User: The target is Ribonuclease VapC from Mesorhizobium.

Target sequence: MIIVDASIFIKLFRYEDDSEQARNLFVKNIADGRAMAAPGILLYEALSAALHYEQSFVMVAKLIAGLREGGFELLEPDMDELAKTQEMATQLSPAGGYPTLNDCVYHAIAINRAATLVTADRRHFAKTKHLGRITLLADWRAD

Starting minibinder: MTKKKLKKYVNALKVLVEVIPALGDNDKKHHLAYIKKQNKKLLKEVKDEYPEIRKELEELKKEIEELEKELQ

Co-folded model of the target and the binder:
């Protein structure tokens, strides 16, 4: 199972230098029948980005709906995952600073479900890589 | 590539094409180029083995070409 965050998902509707890698992540894992998921906060983070870039909210909803028809899952964190989220968000990282609440939600789900968070957020990666279950998009490879 | 995997791949590309009209022109250009490249690759891979999938890819190719005209 792969967990994706908003830093990855936004690259599907907003062109960035690594958007091709993000498209490859989704297309190749969906084609391979590999489980891909995110918590429901993904929608609101994507809408926040769409608002900032003056892009359609309906387009974001259509993209999510279409990916779900292809097997992409929206998950809810369980109580253990919320406890893990709080634990992670309230500990000072070895790199300094605290990881954000929302980033910790994605990562806690990945840890507790024995999945991997794929992210483009280098700051979250730097703060939390010692916890495992996290990979940068730049380091992700198809089988 | 299996028929099941090919159908899923085609469907993933269709999802990506569906949202392009809502994007800005620069974003449309880059996303269309990606999808066009993947579509050509799949047409070569499917050959004549899966006529229904080939038909879907040819239909997608026409849709890509129409979207490219809108950018010119």
């Amino acid at each position: 199972m792969i967990i994706v965050d908003a830093s990855i998902f936004i690259k599907l509707f907003r062109y960035e230098d690594d958007s091709e890698q993000a498209r490859n992540l989704f297309v190749k894992n969906i084609a391979d029948g590999r489980a891909m998921a995110a918590p429901g906060i993904l929608l609101y983070e994507a809408l926040s980005a769409a608002l900032h870039y003056e892009q359609s909210f309906v387009m974001v909803a259509k993209l999510i709906a279409g990916l779900r028809e292809g097997g992409f899952e929206l998950l809810e964190p369980d109580m253990d995952e919320l406890a893990k989220t709080q634990e992670m968000a309230t500990q000072l990282s070895p790199a300094g600073g605290y990881p954000t609440l929302n980033d910790c939600v994605y990562h806690a789900i990945a840890i507790n479900r024995a999945a991997t968070l794929v992210t483009a957020d280098r700051r979250h990666f730097a703060k939390t890589k010692h916890l495992g279950r996290i990979t940068l998009l730049a380091d992700w490879r198809a089988d | 590539m299996t028929k099941k995997k090919l159908k899923k791949y085609v469907n993933a590309l269709k999802v990506l094409v569906e949202v392009i009209p809502a994007l800005g022109d620069n974003d449309k250009k880059h996303h269309l180029a990606y999808i066009k490249k993947q579509n050509k690759k799949l047409l070569k891979e499917v050959k004549d083995e899966y006529p229904e999938i080939r038909k879907e890819l040819e239909e997608l190719k026409k849709e890509i070409e129409e979207l490219e005209k809108e950018l010119q």

Advisor: All structures and binding effects discussed here are computed predictions, not experimental measurements.

User: What does Y9L/K41Y do in the first round?

Advisor: The pair is predicted to weaken binding. Binder Leu9 rests on the target's Val27 and Ala31, as Tyr9 does, but binder Leu13 loses Val27. Position 41 has no lasting contact either way. The smaller leucine may cover the patch less well, though neither mutation is tested alone.

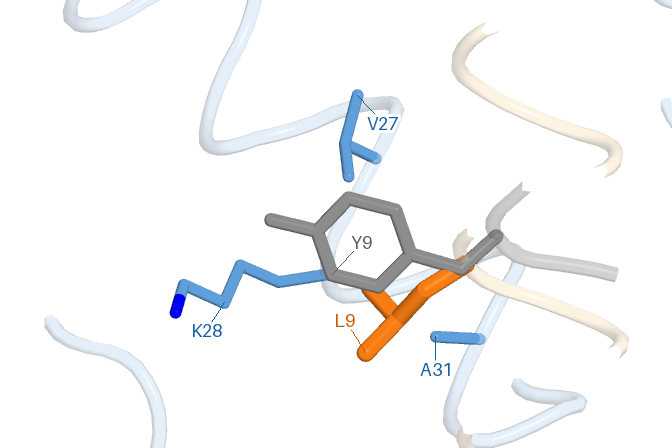
Y9L near target Val27, Lys28 and Ala31, with the old side chain gray, the new one orange and target residues blue. Here and below, any dashes link polar atoms that lie close in one sampled model; the text follows the consensus of the predictions, so the two can differ.

User: What about K8R?

Advisor: The modelled interaction gets stronger. Binder Lys8 only grazes the target, whereas Arg8 hydrogen-bonds to the backbone of target Ile30 and Ala31 and lies against Ala31 and Gly33. Its guanidinium group probably suits the carbonyls exposed where this target helix ends. K8R joins the running best.

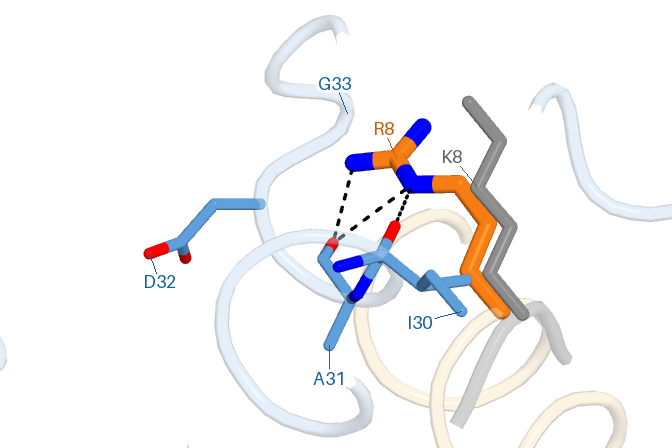
K8R beside target Ile30, Ala31, Asp32 and Gly33.

User: And K37G?

Advisor: It is predicted to be tolerated, with no gain. Binder Lys37 gives up its salt bridge to target Glu20, which suggests that the bridge contributes little. The running best keeps lysine.

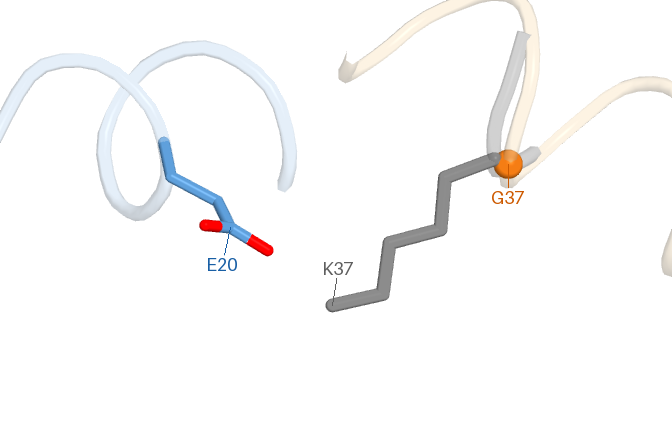
K37G with target Glu20.

User: How does A12I/D27V fare?

Advisor: Predicted binding stays about level, so neither is kept. Binder Ile12 touches target Val27 and Ile30, as alanine does. At binder position 27, valine trades aspartate's hydrogen bonds with target Gln55 and the Tyr15 backbone for packing across Phe13, Arg14 and Tyr15. Gains and losses may cancel.

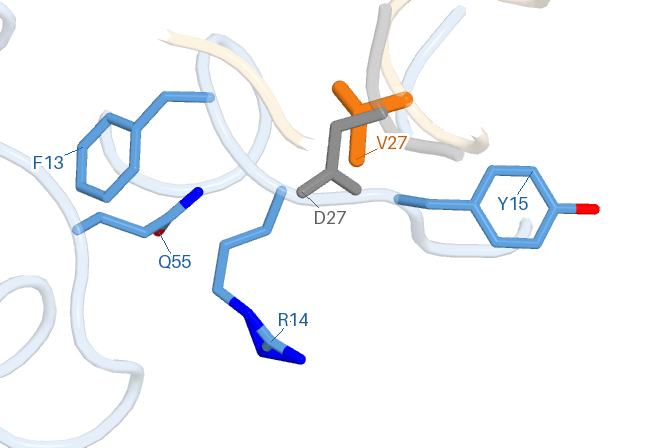
D27V among target Phe13, Arg14, Tyr15 and Gln55.

User: What happens with A12S?

Advisor: This is predicted to be tolerated, but is not adopted. Binder Ser12 keeps target Val27 and loses Ile30, so the position seems to have some latitude.

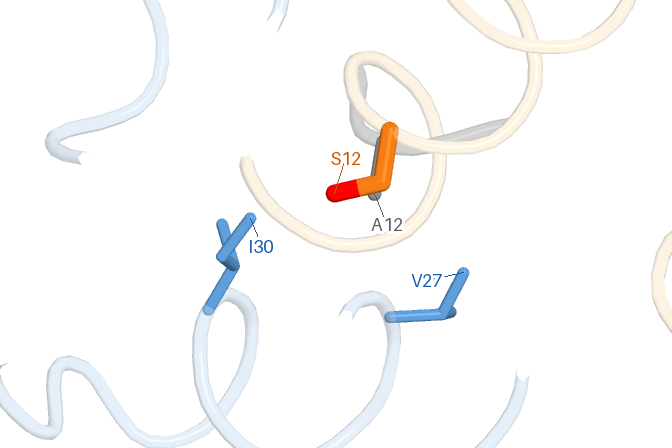
A12S facing target Val27 and Ile30.

User: And L13I?

Advisor: The modelled interaction hardly changes. Leucine and isoleucine both offer a hydrophobic surface to target Val27, and the binder retains Leu13.

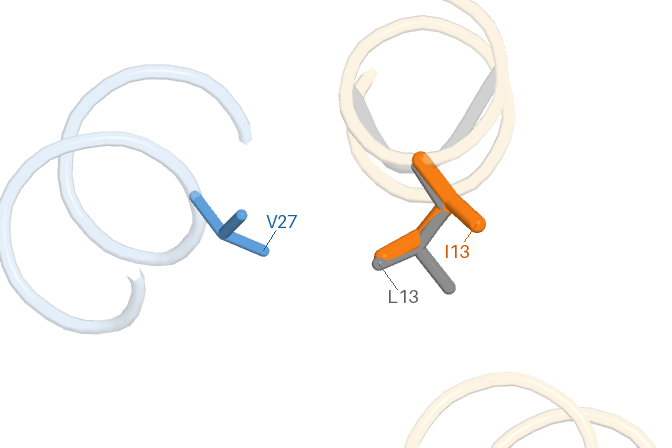
L13I next to target Val27.

User: What does R8W do?

Advisor: It is predicted to weaken binding sharply. Binder Trp8 lies against target Ile30 and Gly33 but makes none of arginine's backbone hydrogen bonds. Bulk apparently cannot replace them.

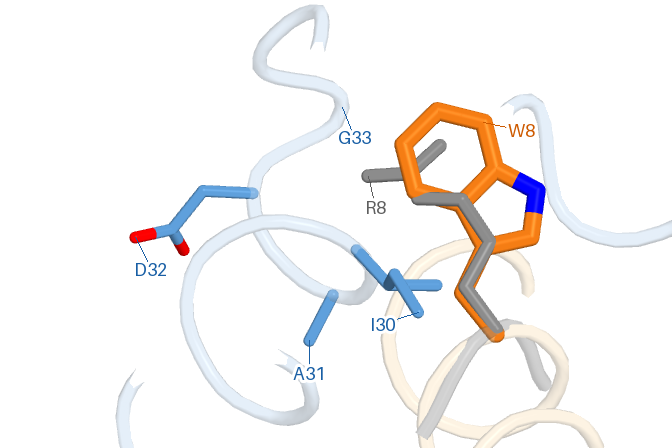
R8W beside target Ile30, Ala31, Asp32 and Gly33.

User: How about R8L/Y34K?

Advisor: The pair is predicted to be severely damaging, and the binder's placement becomes too uncertain to describe new contacts. It removes both Arg8's hydrogen bonds and the Tyr34 ring that covers target Glu20, Arg23 and Asn24, so the blame cannot be divided.

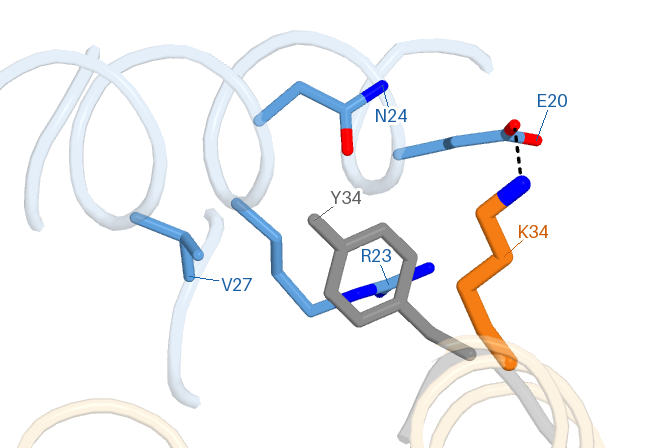
Y34K with target Glu20, Arg23, Asn24 and Val27.

User: What comes of Y9R?

Advisor: It is predicted to destabilize the complex greatly. Binder Arg9 still reaches target Val27 and Ala31, but brings a positive charge close to target Lys28. Repulsion there, along with losing the aromatic ring, is a likely cause.

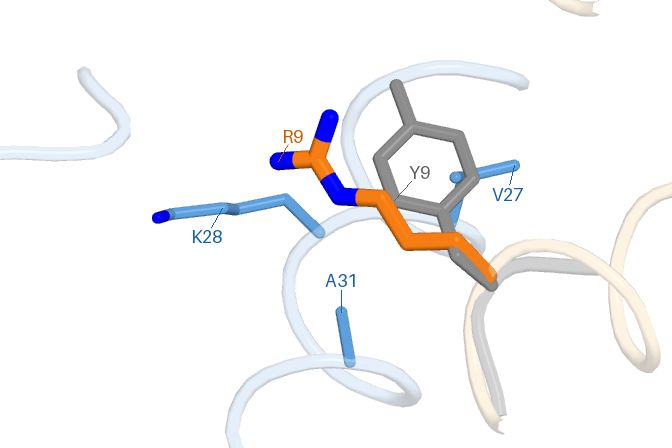
Y9R near target Val27, Lys28 and Ala31.

User: And A22G/L23M?

Advisor: Together they are predicted to strengthen binding, and both enter the running best. Binder Gly22 only brushes target Ser56 and Met59, where alanine rests on Met59. Binder Met23 keeps leucine's contact with target Phe13 but leaves Met59. These thinner contacts do not explain the gain, and neither mutation can be credited alone.

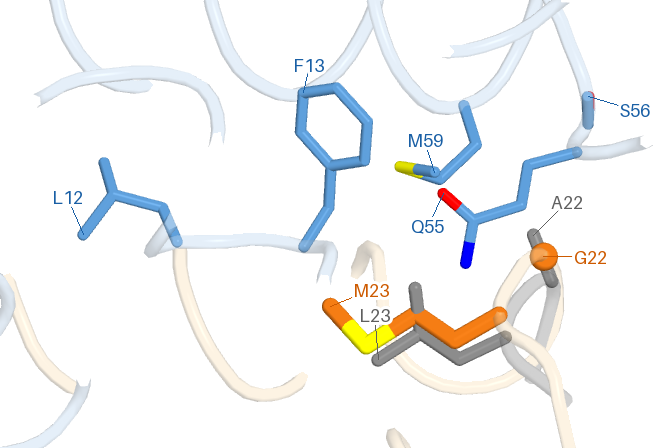
A22G/L23M near target Leu12, Phe13, Gln55, Ser56 and Met59.

User: What does H31N do?

Advisor: It is predicted to be advantageous and is carried forward. Binder Asn31 preserves histidine's hydrogen bond to target Arg23 and adds one to the target's Leu12 backbone. A compact amide, able to donate and accept at once, seems well suited to linking them.

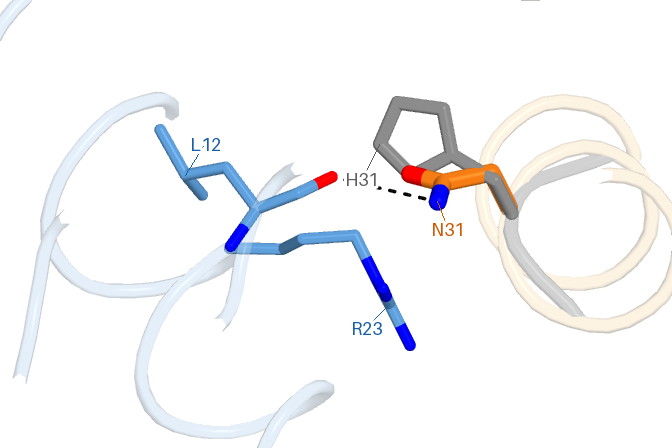
H31N with target Leu12 and Arg23.

User: How does V19D/M23D fare?

Advisor: The modelled interaction gets much weaker. Binder Asp19 retains target Lys62 but loses valine's contacts with Met59 and Leu63. Binder Asp23 leaves target Phe13 for Gln55 and Ser56, hydrogen-bonding to the Ser56 backbone. Charges are probably costly on this hydrophobic surface, although their separate effects are unknown.

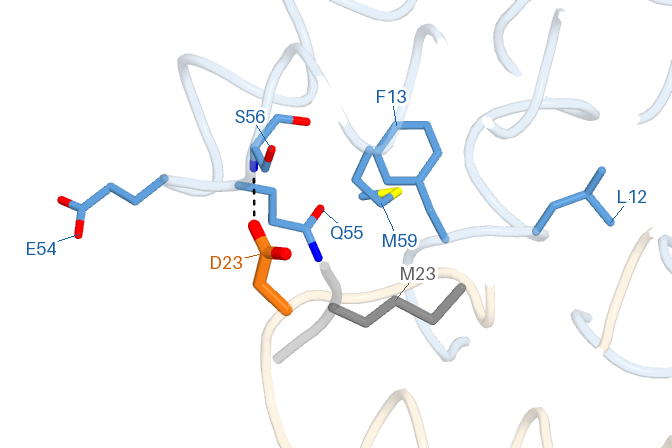
M23D near target Leu12, Phe13, Glu54, Gln55, Ser56 and Met59.

User: What about Y34L?

Advisor: Binding is predicted to weaken. Binder Leu34 touches target Ser19, Glu20 and Arg23, but loses tyrosine's packing and hydrogen bond with Asn24. It may be too short to span this stretch of helix.

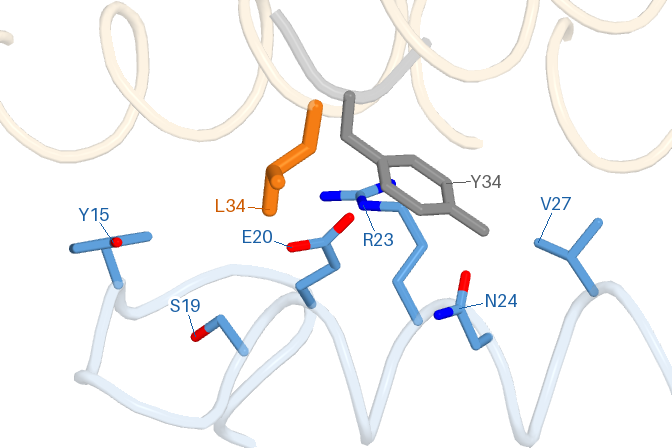
Y34L near target Tyr15, Ser19, Glu20, Arg23, Asn24 and Val27.

User: And H30R?

Advisor: This is predicted to destabilize the complex. Binder Arg30 lies on target Tyr15, as histidine does, while binder Lys37 loses its bridge to target Glu20. Since that bridge appears dispensable in the K37G round, the contacts leave the decline unexplained.

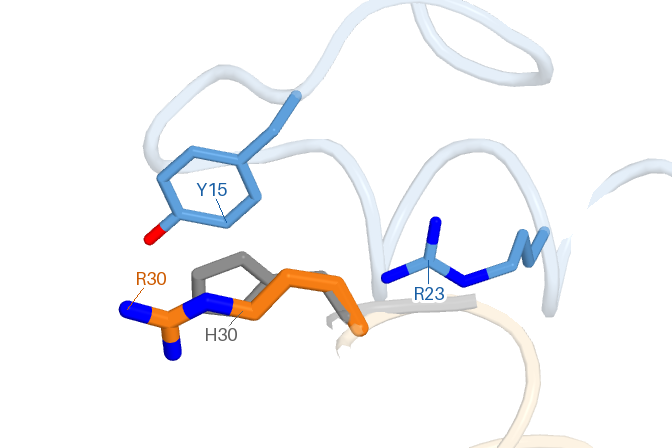
H30R with target Tyr15 and Arg23.

User: What happens with Y34F?

Advisor: It is predicted to be tolerated, and tyrosine stays. Binder Phe34 loses the hydrogen bond to target Asn24, yet still covers Glu20, Arg23 and Asn24 and also reaches Val27. Set beside Y34L, this suggests the ring matters more than the hydroxyl.

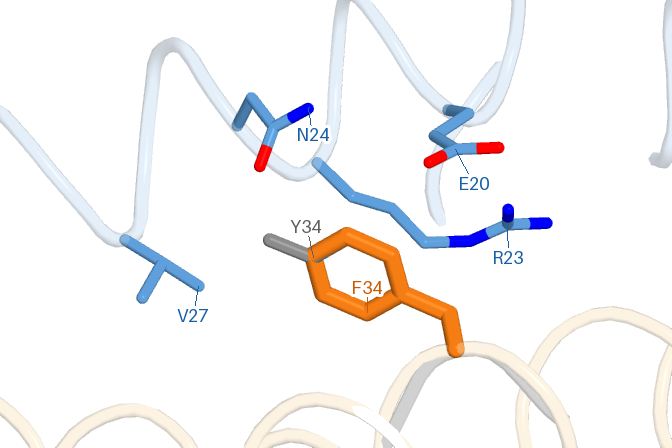
Y34F against target Glu20, Arg23, Asn24 and Val27.

User: What does R8W do on the current running best?

Advisor: It is again predicted to be highly damaging. Binder Trp8 touches target Ile30, Ala31 and Gly33, just as arginine does, which points to the missing backbone hydrogen bonds as the problem.

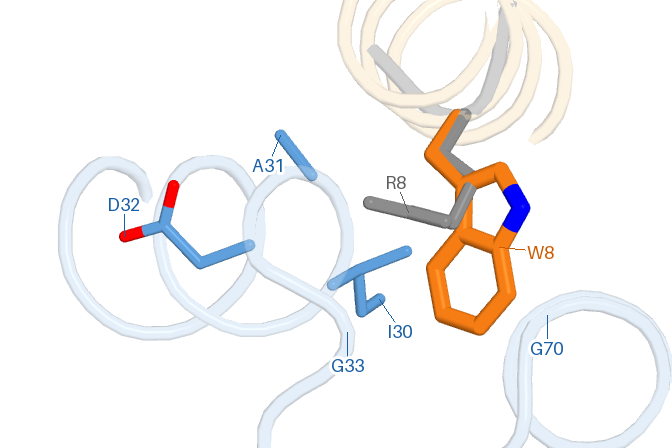
R8W near target Ile30, Ala31, Asp32, Gly33 and Gly70.

User: How about V15I?

Advisor: Predicted binding is essentially unchanged. Both side chains sit on target Gly66 and Leu67, so the extra carbon seems to add little, and the binder keeps Val15.

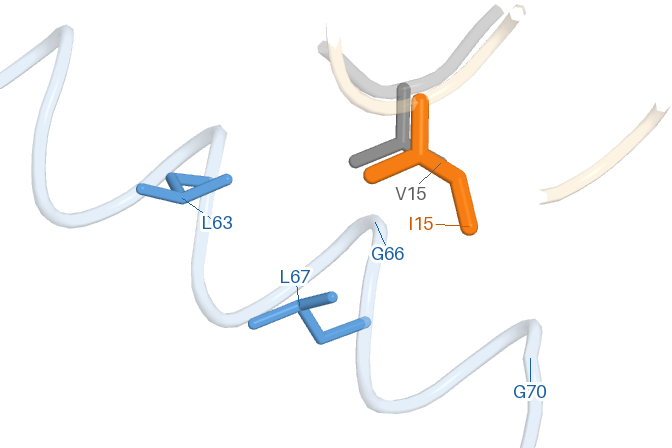
V15I near target Leu63, Gly66, Leu67 and Gly70.

User: And L16S/Q38T?

Advisor: The pair is predicted to weaken binding substantially. Binder Leu16 only skims target Val27 and Leu63, and binder Gln38 skims target Asn24; neither replacement holds a contact. Binder Ala12 also loses target Val27 and Ile30, and binder Arg8 loses its hydrogen bond to Ile30. Leu16 may help seat the first helix, but its role is not isolated.

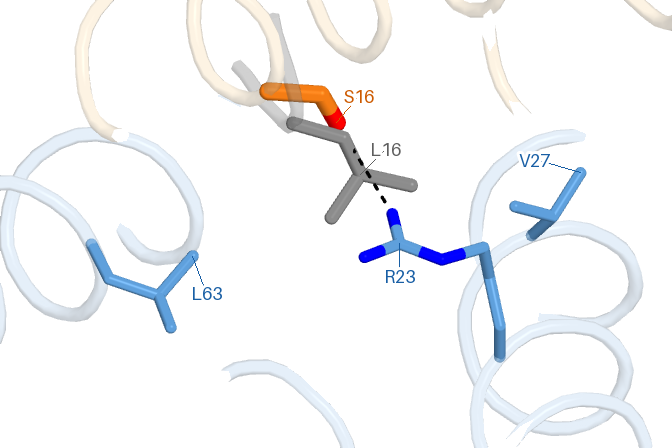
L16S near target Arg23, Val27 and Leu63.

User: What does R8A do?

Advisor: The modelled interaction gets weaker, so arginine stays. Binder Ala8 touches only target Ala31 and makes no backbone hydrogen bonds. The drop is smaller than with tryptophan, perhaps because alanine adds no awkward bulk.

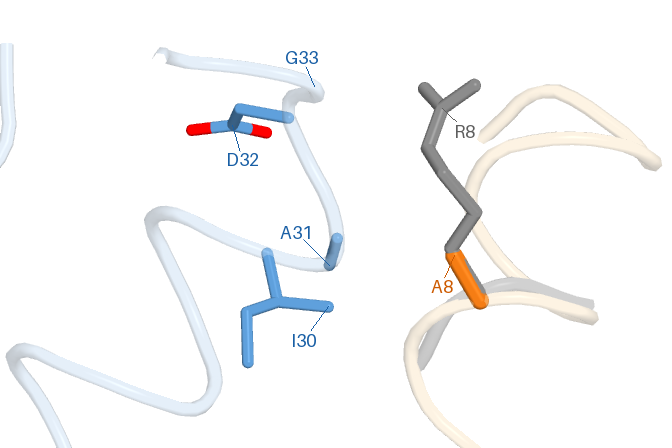
R8A beside target Ile30, Ala31, Asp32 and Gly33.

User: Which design is best overall?

Advisor: The one carrying K8R/A22G/L23M/H31N. It is predicted to bind far more strongly than the starting design, with a confidently modelled interface.

Final sequence: MTKKKLKRYVNALKVLVEVIPGMGDNDKKHNLAYIKKQNKKLLKEVKDEYPEIRKELEELKKEIEELEKELQ

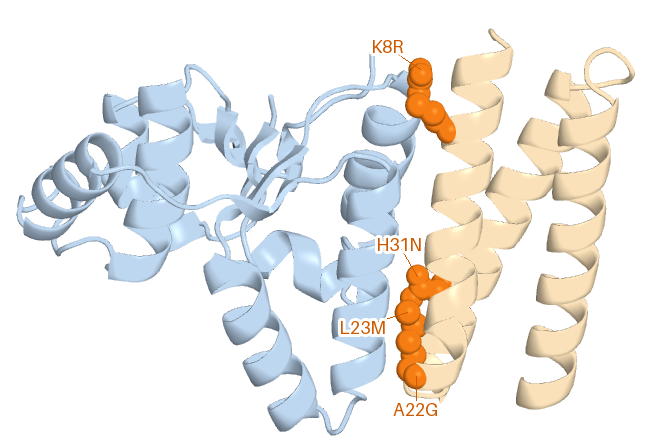
The whole final complex, with the target pale blue, the binder pale orange and side chains that differ from the start as orange spheres.

User: What does this target want from a binder?

Advisor: The predictions favor hydrogen bonds to exposed target backbone: binder Arg8 to Ile30 and Ala31, and binder Asn31 to Leu12, with a further bond to the target's Arg23.

They also favor nonpolar packing along the binder's first helix and loop. Tyr9, Ala12 and Leu13 gather around target Val27, Val15 meets target Gly66 and Leu67, and Val19 covers target Met59 and Leu63. Binder Met23, favored together with Gly22, rests on target Phe13. On the second helix, the preference is for an aromatic ring at 34, over target Glu20, Arg23 and Asn24, and for histidine over arginine at 30. Binder positions 12, 13, 15 and 37 allow some variation.

The predictions argue against tryptophan or alanine at binder position 8, a positive charge at 9 beside target Lys28, and leucine at 34. They also disfavor paired aspartates at 19 and 23, and shortening Leu16 and Gln38 together.